Side-chain and backbone recognition of GcvH by an antibody Fv

An exposed protein strand poses a chemical problem: its polar backbone and charged side chains are already solvated, so a binder must replace the water it displaces while also fitting the nonpolar surface nearby. Such a site, made of strands flanked by loops and a helix, was examined on the glycine cleavage system protein GcvH from an unclassified Caballeronia. All structures and binding outcomes described here came from computation, and none was measured.

Target sequence: MDFPQELRYTASHEWIRVEPDGIAAIGLTSHAGEALGDIVFVELPNVGADVTAGLACALVESVKAASDIYAPLTGKVTAINETVKNSPDTMMEAPYENWLFKISFDGEQQLAPLLSADDYAHGLE

Starting Fv: VH: QVQLVQSGAEVKKPGSSVKVSCKASGGVFSAYAISWVRQAPGQGLEWMGGILIDYGTANYAQKFQGRVTITADESTSTAYMELSSLRSEDTAVYYCARGRRSDILNRSLGGYYMDIWGQGTTVTVSS VL: QSALTQPASVSASPGQSITISCTGTSSDIGNYKYVSWYQQHPGKAPKLLIFDVSQRPSGVSHRFSGSKSGNTASLTISGLQAEDEADYYCSSSNSNDEIVFGTGTKVTVL

Predicted structure:
Amino acid sequence: MDFPQELRYTASHEWIRVEPDGIAAIGLTSHAGEALGDIVFVELPNVGADVTAGLACALVESVKAASDIYAPLTGKVTAINETVKNSPDTMMEAPYENWLFKISFDGEQQLAPLLSADDYAHGLE
Amino acid sequence: QVQLVQSGAEVKKPGSSVKVSCKASGGVFSAYAISWVRQAPGQGLEWMGGILIDYGTANYAQKFQGRVTITADESTSTAYMELSSLRSEDTAVYYCARGRRSDILNRSLGGYYMDIWGQGTTVTVSS
Amino acid sequence: QSALTQPASVSASPGQSITISCTGTSSDIGNYKYVSWYQQHPGKAPKLLIFDVSQRPSGVSHRFSGSKSGNTASLTISGLQAEDEADYYCSSSNSNDEIVFGTGTKVTVL
Repeated sequence: MDFPQELRYTASHEWIRVEPDGIAAIGLTSHAGEALGDIVFVELPNVGADVTAGLACALVESVKAASDIYAPLTGKVTAINETVKNSPDTMMEAPYENWLFKISFDGEQQLAPLLSADDYAHGLE
Repeated sequence: QVQLVQSGAEVKKPGSSVKVSCKASGGVFSAYAISWVRQAPGQGLEWMGGILIDYGTANYAQKFQGRVTITADESTSTAYMELSSLRSEDTAVYYCARGRRSDILNRSLGGYYMDIWGQGTTVTVSS
Repeated sequence: QSALTQPASVSASPGQSITISCTGTSSDIGNYKYVSWYQQHPGKAPKLLIFDVSQRPSGVSHRFSGSKSGNTASLTISGLQAEDEADYYCSSSNSNDEIVFGTGTKVTVL
């Protein structure tokens, strides 16, 4: 299973794309999608909400499981993906394009604990 | 709005069985676990067992193994707990609770936390 | 499996902080992150306060926090209020894929 090398990852199966101006887009890996199966609902954080790295901030619900999604960075939610919220069953058609929410975060040092694609893949073995 | 509604109070004789129902509304029933927890008068909480609804697999606390059966009916979104060979010390309030997993890859019942609880069902065992 | 050990009671005045301990073994708290805390008012069903040692579900006050060290988990209630007077239970998964509750702690607000 291939994971985009330009992204960062968490052990809880979130991916992180760093964007300009201290913004990060957050989504679920293709591996999480395989484990969840058909996704029927997502509960995303409110725009403007504060999130803390490692704490649950969202929910994904599939026909097989309901599980928490964790913030990978401490910051403030700047956007949610309304297309994914309204059509969650399509999320895993392009998991690395279908971000869930975006965080404004301070300090690149927050990225240091995040996993590379290789380290994420090795943690799955 | 997610709710768990349990069947009503029961009075039973020693040696008989009781079956308590737990109907879920809201959410995708198959996505969750249902645990059963009892509380004797003046006592603490005691986990009896639980079921992973999608897999239909149940696990029971060792103390209740052989006397308790936990099942789920997806078509009615209802879980059941049956306790057999009742004794006076089985007098308690019996709760069902919905389990949600914190780890996307977890398949172990112990990795589910009980986020929503039913109102409780009082079972009294007396001769 | 023995119940997890909690103090029978803890009391403090409004505004103070309290900590409730929950002690198990390497077969449960020591090796598993699946530690939860529940609040129960008299005559009511339990309510989830904390899962996975320190996670606070939506709608639970920031005054509640959880932690773990070795075989002991802790719940801290800061800024104690009258409505915090209740029974508190920890739980943990164990090596048999069971859930084990603590003995319970009655919190009294003086």

Binder residues carry H: or L: for the heavy or light chain and are numbered sequentially along each chain, without an antibody numbering scheme. Unprefixed residues belong to the target. Each trial was compared with the parent, the best design up to that point.

In the starting model, CDR-H1 and CDR-H3 formed hydrogen bonds along the segment from E61 to Y70. H:R100 made a salt bridge with D68, H:I104 lay against the helix at A32 and L36, and L:Q55 reached G54, L55, A56 and Y70.

Trial 1 combined H:D103E, H:L105I and H:S108T in CDR-H3 and was predicted to improve binding. H:D103 had only grazed S67, whereas the glutamate formed a backbone hydrogen bond to it. H:I105 kept the leucine's contact with H13 and added A35, perhaps because its branching suited the helix surface. Position H:108 had no lasting contact either way, and H:R101 stopped packing on S67. No substitution could be credited alone, and all three were carried forward.

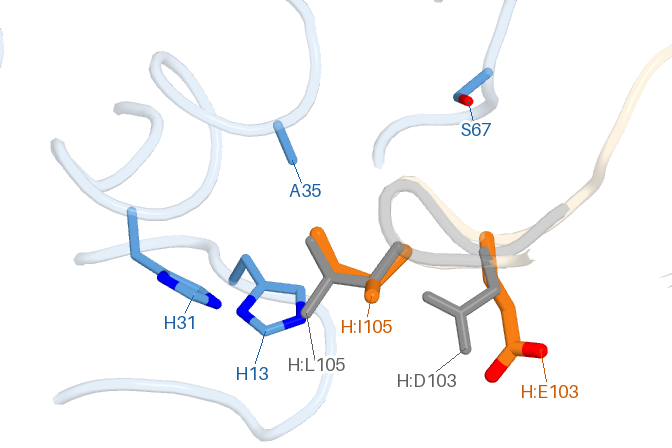
H:L105I and H:D103E near H13, H31, A35 and S67, with old side chains gray, new ones orange and target residues blue. These views use one predicted model apiece and draw its polar contacts as dashes; the description keeps to bonds found in a majority of the models.

In trial 2, H:G27A, H:S30T and H:I104Y were expected to reduce affinity sharply. No reliable complex was obtained. In the parent, H:G27 skirted E61, H:S30 hydrogen bonded to the V63 backbone, and H:I104 nestled against L28, A32 and L36. A bulky phenol may have fitted that aliphatic patch poorly.

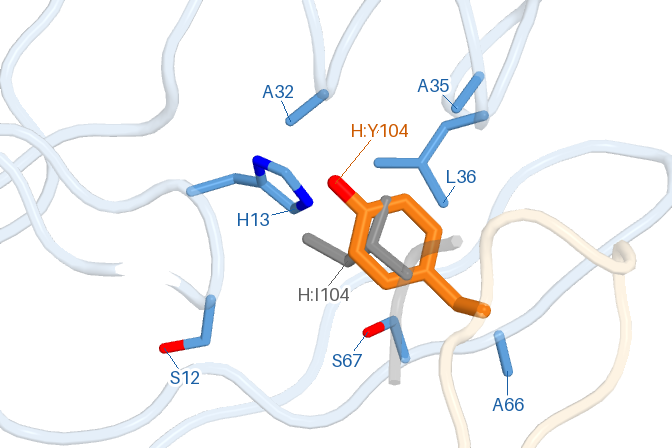
H:I104Y near H13, A32, A35 and L36.

Trial 3 introduced H:G27F, H:A31W and H:D54F, and the variant was predicted to bind far more weakly. Its placement was uncertain. H:A31 had packed on A65 and paired backbones with A66, an approach that probably left little room for tryptophan. Phenylalanine at H:54 also removed a negative charge beside K64.

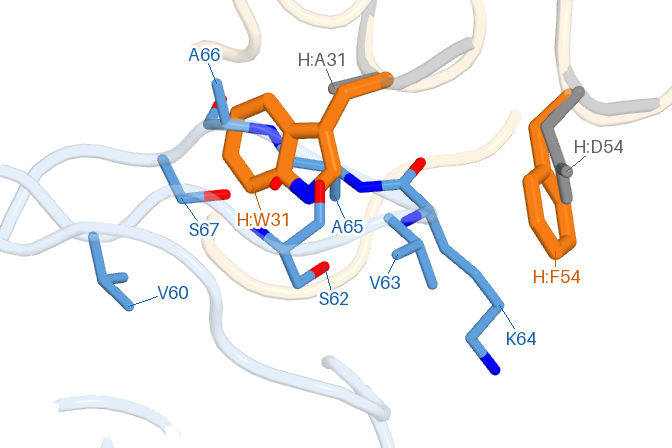
H:A31W and H:D54F laid onto the parent's pose, near K64, A65 and A66.

Trial 4, with H:R107L, H:G110A and H:Y113M, was expected to enhance affinity. Neither H:107 nor H:110 held a steady contact before or after. Methionine gave up the tyrosine's hydrogen bond to D68 and only brushed that residue, while H:R100 gained packing on D68 and H:R101 lost it on A65. The loop may have settled differently around the salt bridge, although the contacts offered no clear explanation. This variant became the parent.

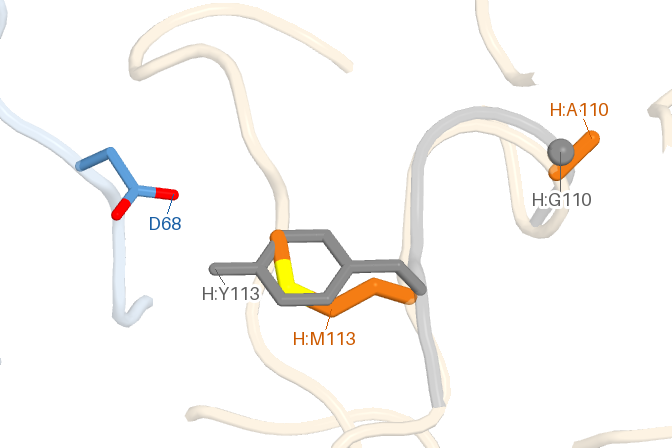
H:Y113M and H:G110A, shown with D68.

Trial 5 made the single CDR-H2 substitution H:L52I, which was predicted to tighten binding. Neither isomer touched the target consistently, but H:R100 gained packing on S67. The benefit was presumably indirect, perhaps through support of the neighboring loops. H:I52 was retained.

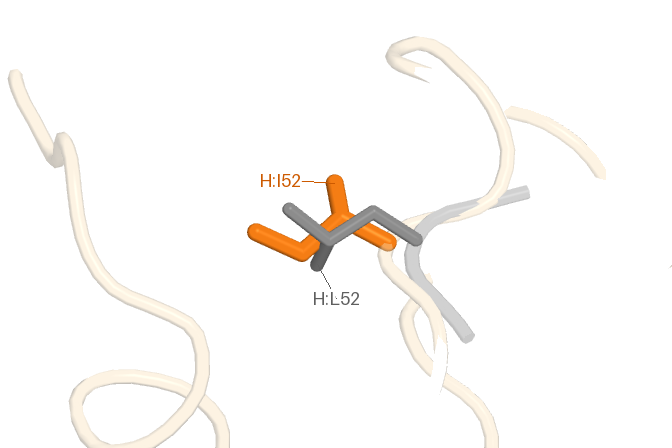
H:L52I, with no target residue close enough to be drawn.

In trial 6, H:S30K, H:R101P and H:E103D were predicted to impair binding severely. The variant had no dependable pose. All three original residues had formed hydrogen bonds: H:S30 to V63, H:R101 to A66 and S67, and H:E103 to S67. Proline lacks an amide hydrogen and restricts the backbone, so it may have disrupted the pairing at H:101.

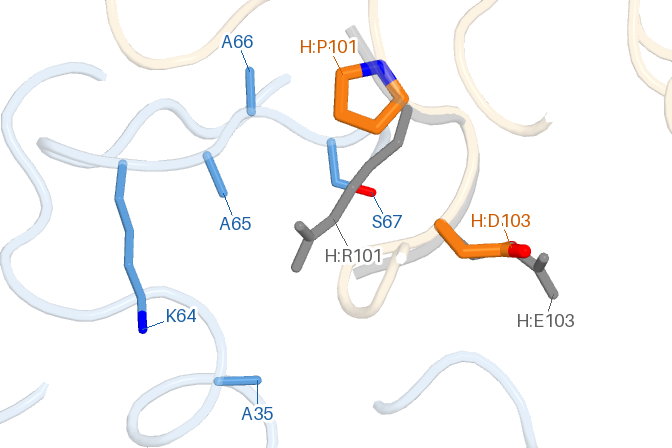
H:R101P and H:E103D near A65, A66 and S67.

For trial 7, H:Y32V, H:E103T and H:I104L were expected to hurt considerably. The binding mode was left unresolved. Valine could not reproduce the hydrogen bond from H:Y32 to E61 and offered less surface to E61 and A66. The other substitutions altered two residues bonded to S67, with leucine also reshaping the side chain facing L28, A32 and L36.

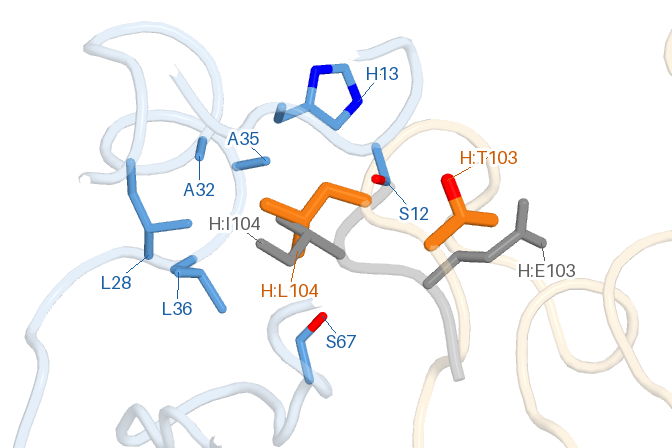
H:I104L and H:E103T near L28, A32, L36 and S67.

Trial 8 brought together H:G27S, H:Y32W and H:R101Y, and much weaker binding was predicted. No credible pose emerged. Tryptophan preserved aromaticity at H:32 but lacked the hydroxyl suited to E61. Tyrosine at H:101 could in principle keep the backbone bonds, but put a rigid ring where a flexible arginine had lain on A65.

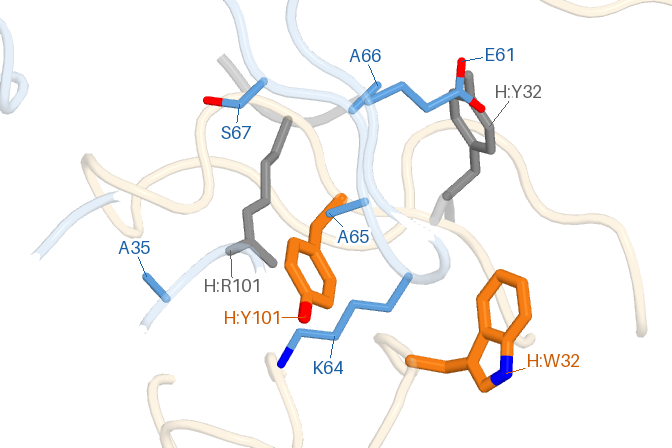
H:R101Y and H:Y32W near E61, A65, A66 and S67.

The substitutions of trial 9, H:S30T, L:F51H and L:D52E, were expected to lower affinity greatly. Threonine kept the hydrogen bond to V63, and L:E52 remained as marginal to Y70 as the aspartate. Histidine, however, largely lost the phenylalanine's packing on D68. H:R100 also ceased packing on S67, as did L:Q55 on Y70. New contacts from H:A31 to A66 and between the H:R101 and D68 backbones apparently did not compensate.

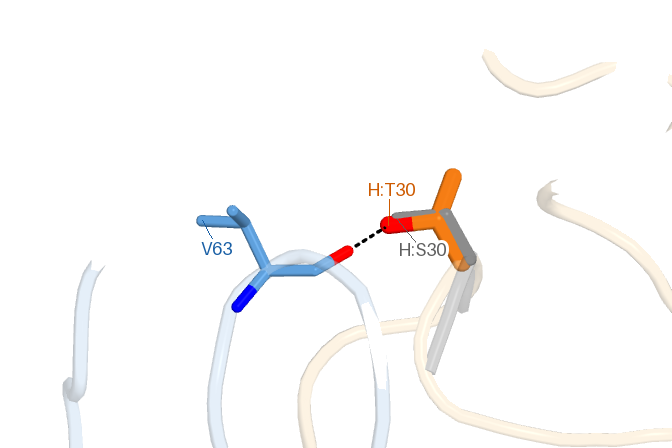
H:S30T beside V63.

Trial 10 tested H:Y32D, H:S102D and H:I105Y, which were predicted to weaken binding greatly. The complex could not be modelled with confidence. Aspartate at H:32 replaced a hydrogen bond partner of E61 with a like charge, and H:D102 added another acid where serine had made a backbone bond to Y70. Tyrosine may also have crowded H13, H31 and A35, against which H:I105 had rested.

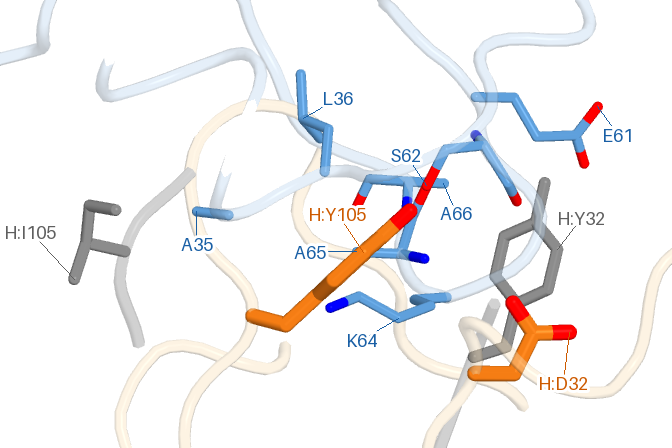
H:I105Y and H:Y32D laid onto the parent's pose, near A35, L36 and E61.

With H:G27Q, H:S102F and H:I104V, trial 11 was predicted to bind much more weakly. Its orientation remained in doubt. Phenylalanine added bulk at the backbone bond to Y70, while valine, one carbon smaller than isoleucine, may have underfilled the patch at L28, A32 and L36.

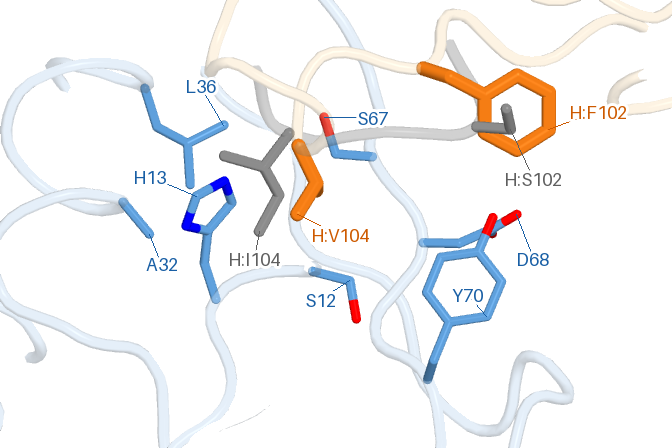
H:I104V and H:S102F near A32, L36 and Y70.

In trial 12, H:A31P, H:D54T and H:S102L were expected to reduce affinity substantially. No convincing pose was found. Proline may have distorted the backbone pairing of H:31 with A66, threonine removed the charge beside K64, and leucine enlarged the small residue next to Y70.

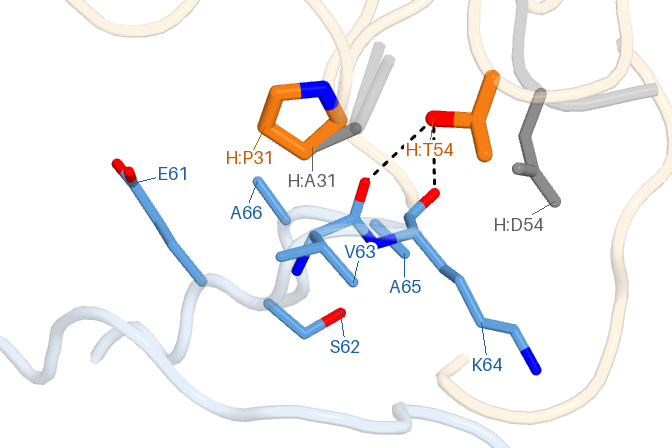
H:A31P and H:D54T near K64, A65 and A66.

Trial 13 combined H:S30R, L:F51Y and L:D52G and was predicted to impair binding greatly. Arginine lost the serine's bond to V63 and merely skimmed V63 and K64, while glycine abandoned a faint contact with Y70. L:Y51 kept its packing on D68 and added a hydrogen bond, and H:R101 gained contacts with S67 and D68. Yet H:R100 no longer packed on D68, nor L:Q55 on Y70. The latter loss recurred from trial 9, suggesting that the light-chain contact mattered, although both trials also changed H:S30.

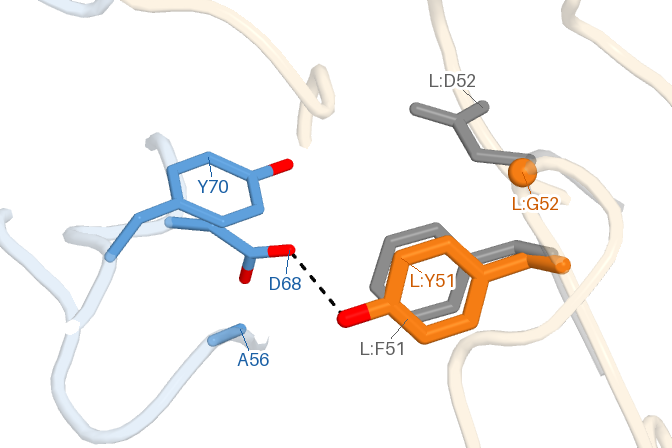
L:F51Y and L:D52G near A56, D68 and Y70.

Trial 14, comprising H:G27Q, H:D54S and H:I105L, was expected to hurt. Glutamine stayed peripheral to E61, and leucine retained the contacts with H13, H31 and A35. Serine still packed on K64 and gained a hydrogen bond to its backbone, but lacked the complementary charge. The loss of H:V28 packing on V63, and of the H:R100 and H:E103 contacts with S67, suggested a looser fit along the strand.

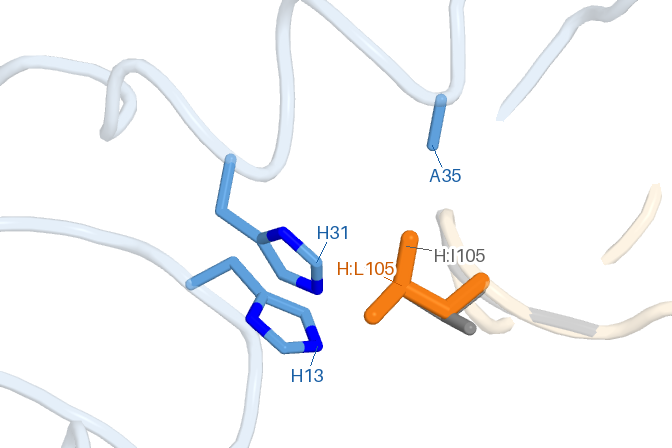
H:I105L near H13, H31 and A35.

Trial 15 applied H:I104V, H:I105L and L:F51P, and affinity was expected to fall steeply. No trustworthy complex resulted. Both isoleucines facing the helix were altered, and proline removed the ring lying on D68. Since H:L105 had been compatible with a defined pose earlier, the other two substitutions were the likelier causes.

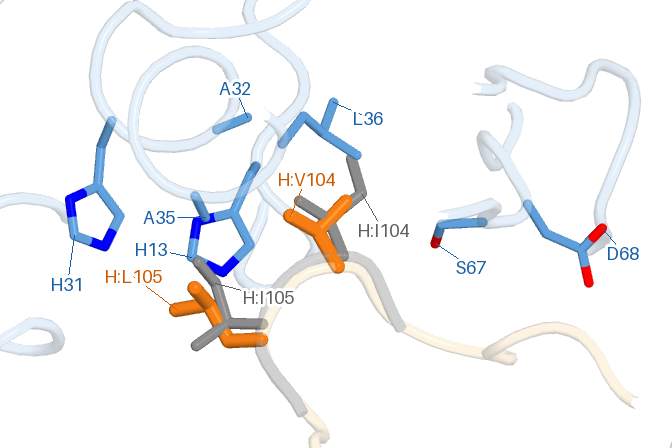
H:I104V and H:I105L near H13, A32, A35 and L36.

The best design overall came from trial 5 and carried H:L52I, H:D103E, H:L105I, H:R107L, H:S108T, H:G110A and H:Y113M. It was predicted to bind far more tightly than the starting Fv, and its interface was modelled with confidence.

Final Fv: VH: QVQLVQSGAEVKKPGSSVKVSCKASGGVFSAYAISWVRQAPGQGLEWMGGIIIDYGTANYAQKFQGRVTITADESTSTAYMELSSLRSEDTAVYYCARGRRSEIINLTLAGYMMDIWGQGTTVTVSS VL: QSALTQPASVSASPGQSITISCTGTSSDIGNYKYVSWYQQHPGKAPKLLIFDVSQRPSGVSHRFSGSKSGNTASLTISGLQAEDEADYYCSSSNSNDEIVFGTGTKVTVL

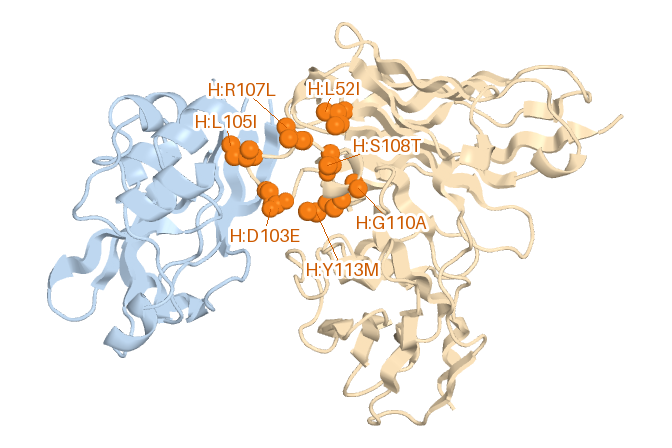
The final complex, with the target pale blue, the binder pale orange and side chains that differ from the start as orange spheres.

The predictions favored a binder that followed the target's backbone from E61 to Y70, using H:V28, small residues at H:30, H:31 and H:102, and backbone hydrogen bonds from H:R101 and H:E103. They favored tyrosine at H:32 for E61, aspartate at H:54 beside K64, arginine at H:100 for D68, and isoleucines at H:104 and H:105 against the helix. L:F51 on D68 and L:Q55 on Y70 completed the interface. They disfavored combinations that placed proline in the paired backbone, added bulk at close contacts, or set an acid against E61. Because nearly all substitutions were made in groups, these preferences remained inferences, and only the indirect predicted benefit of H:L52I was isolated.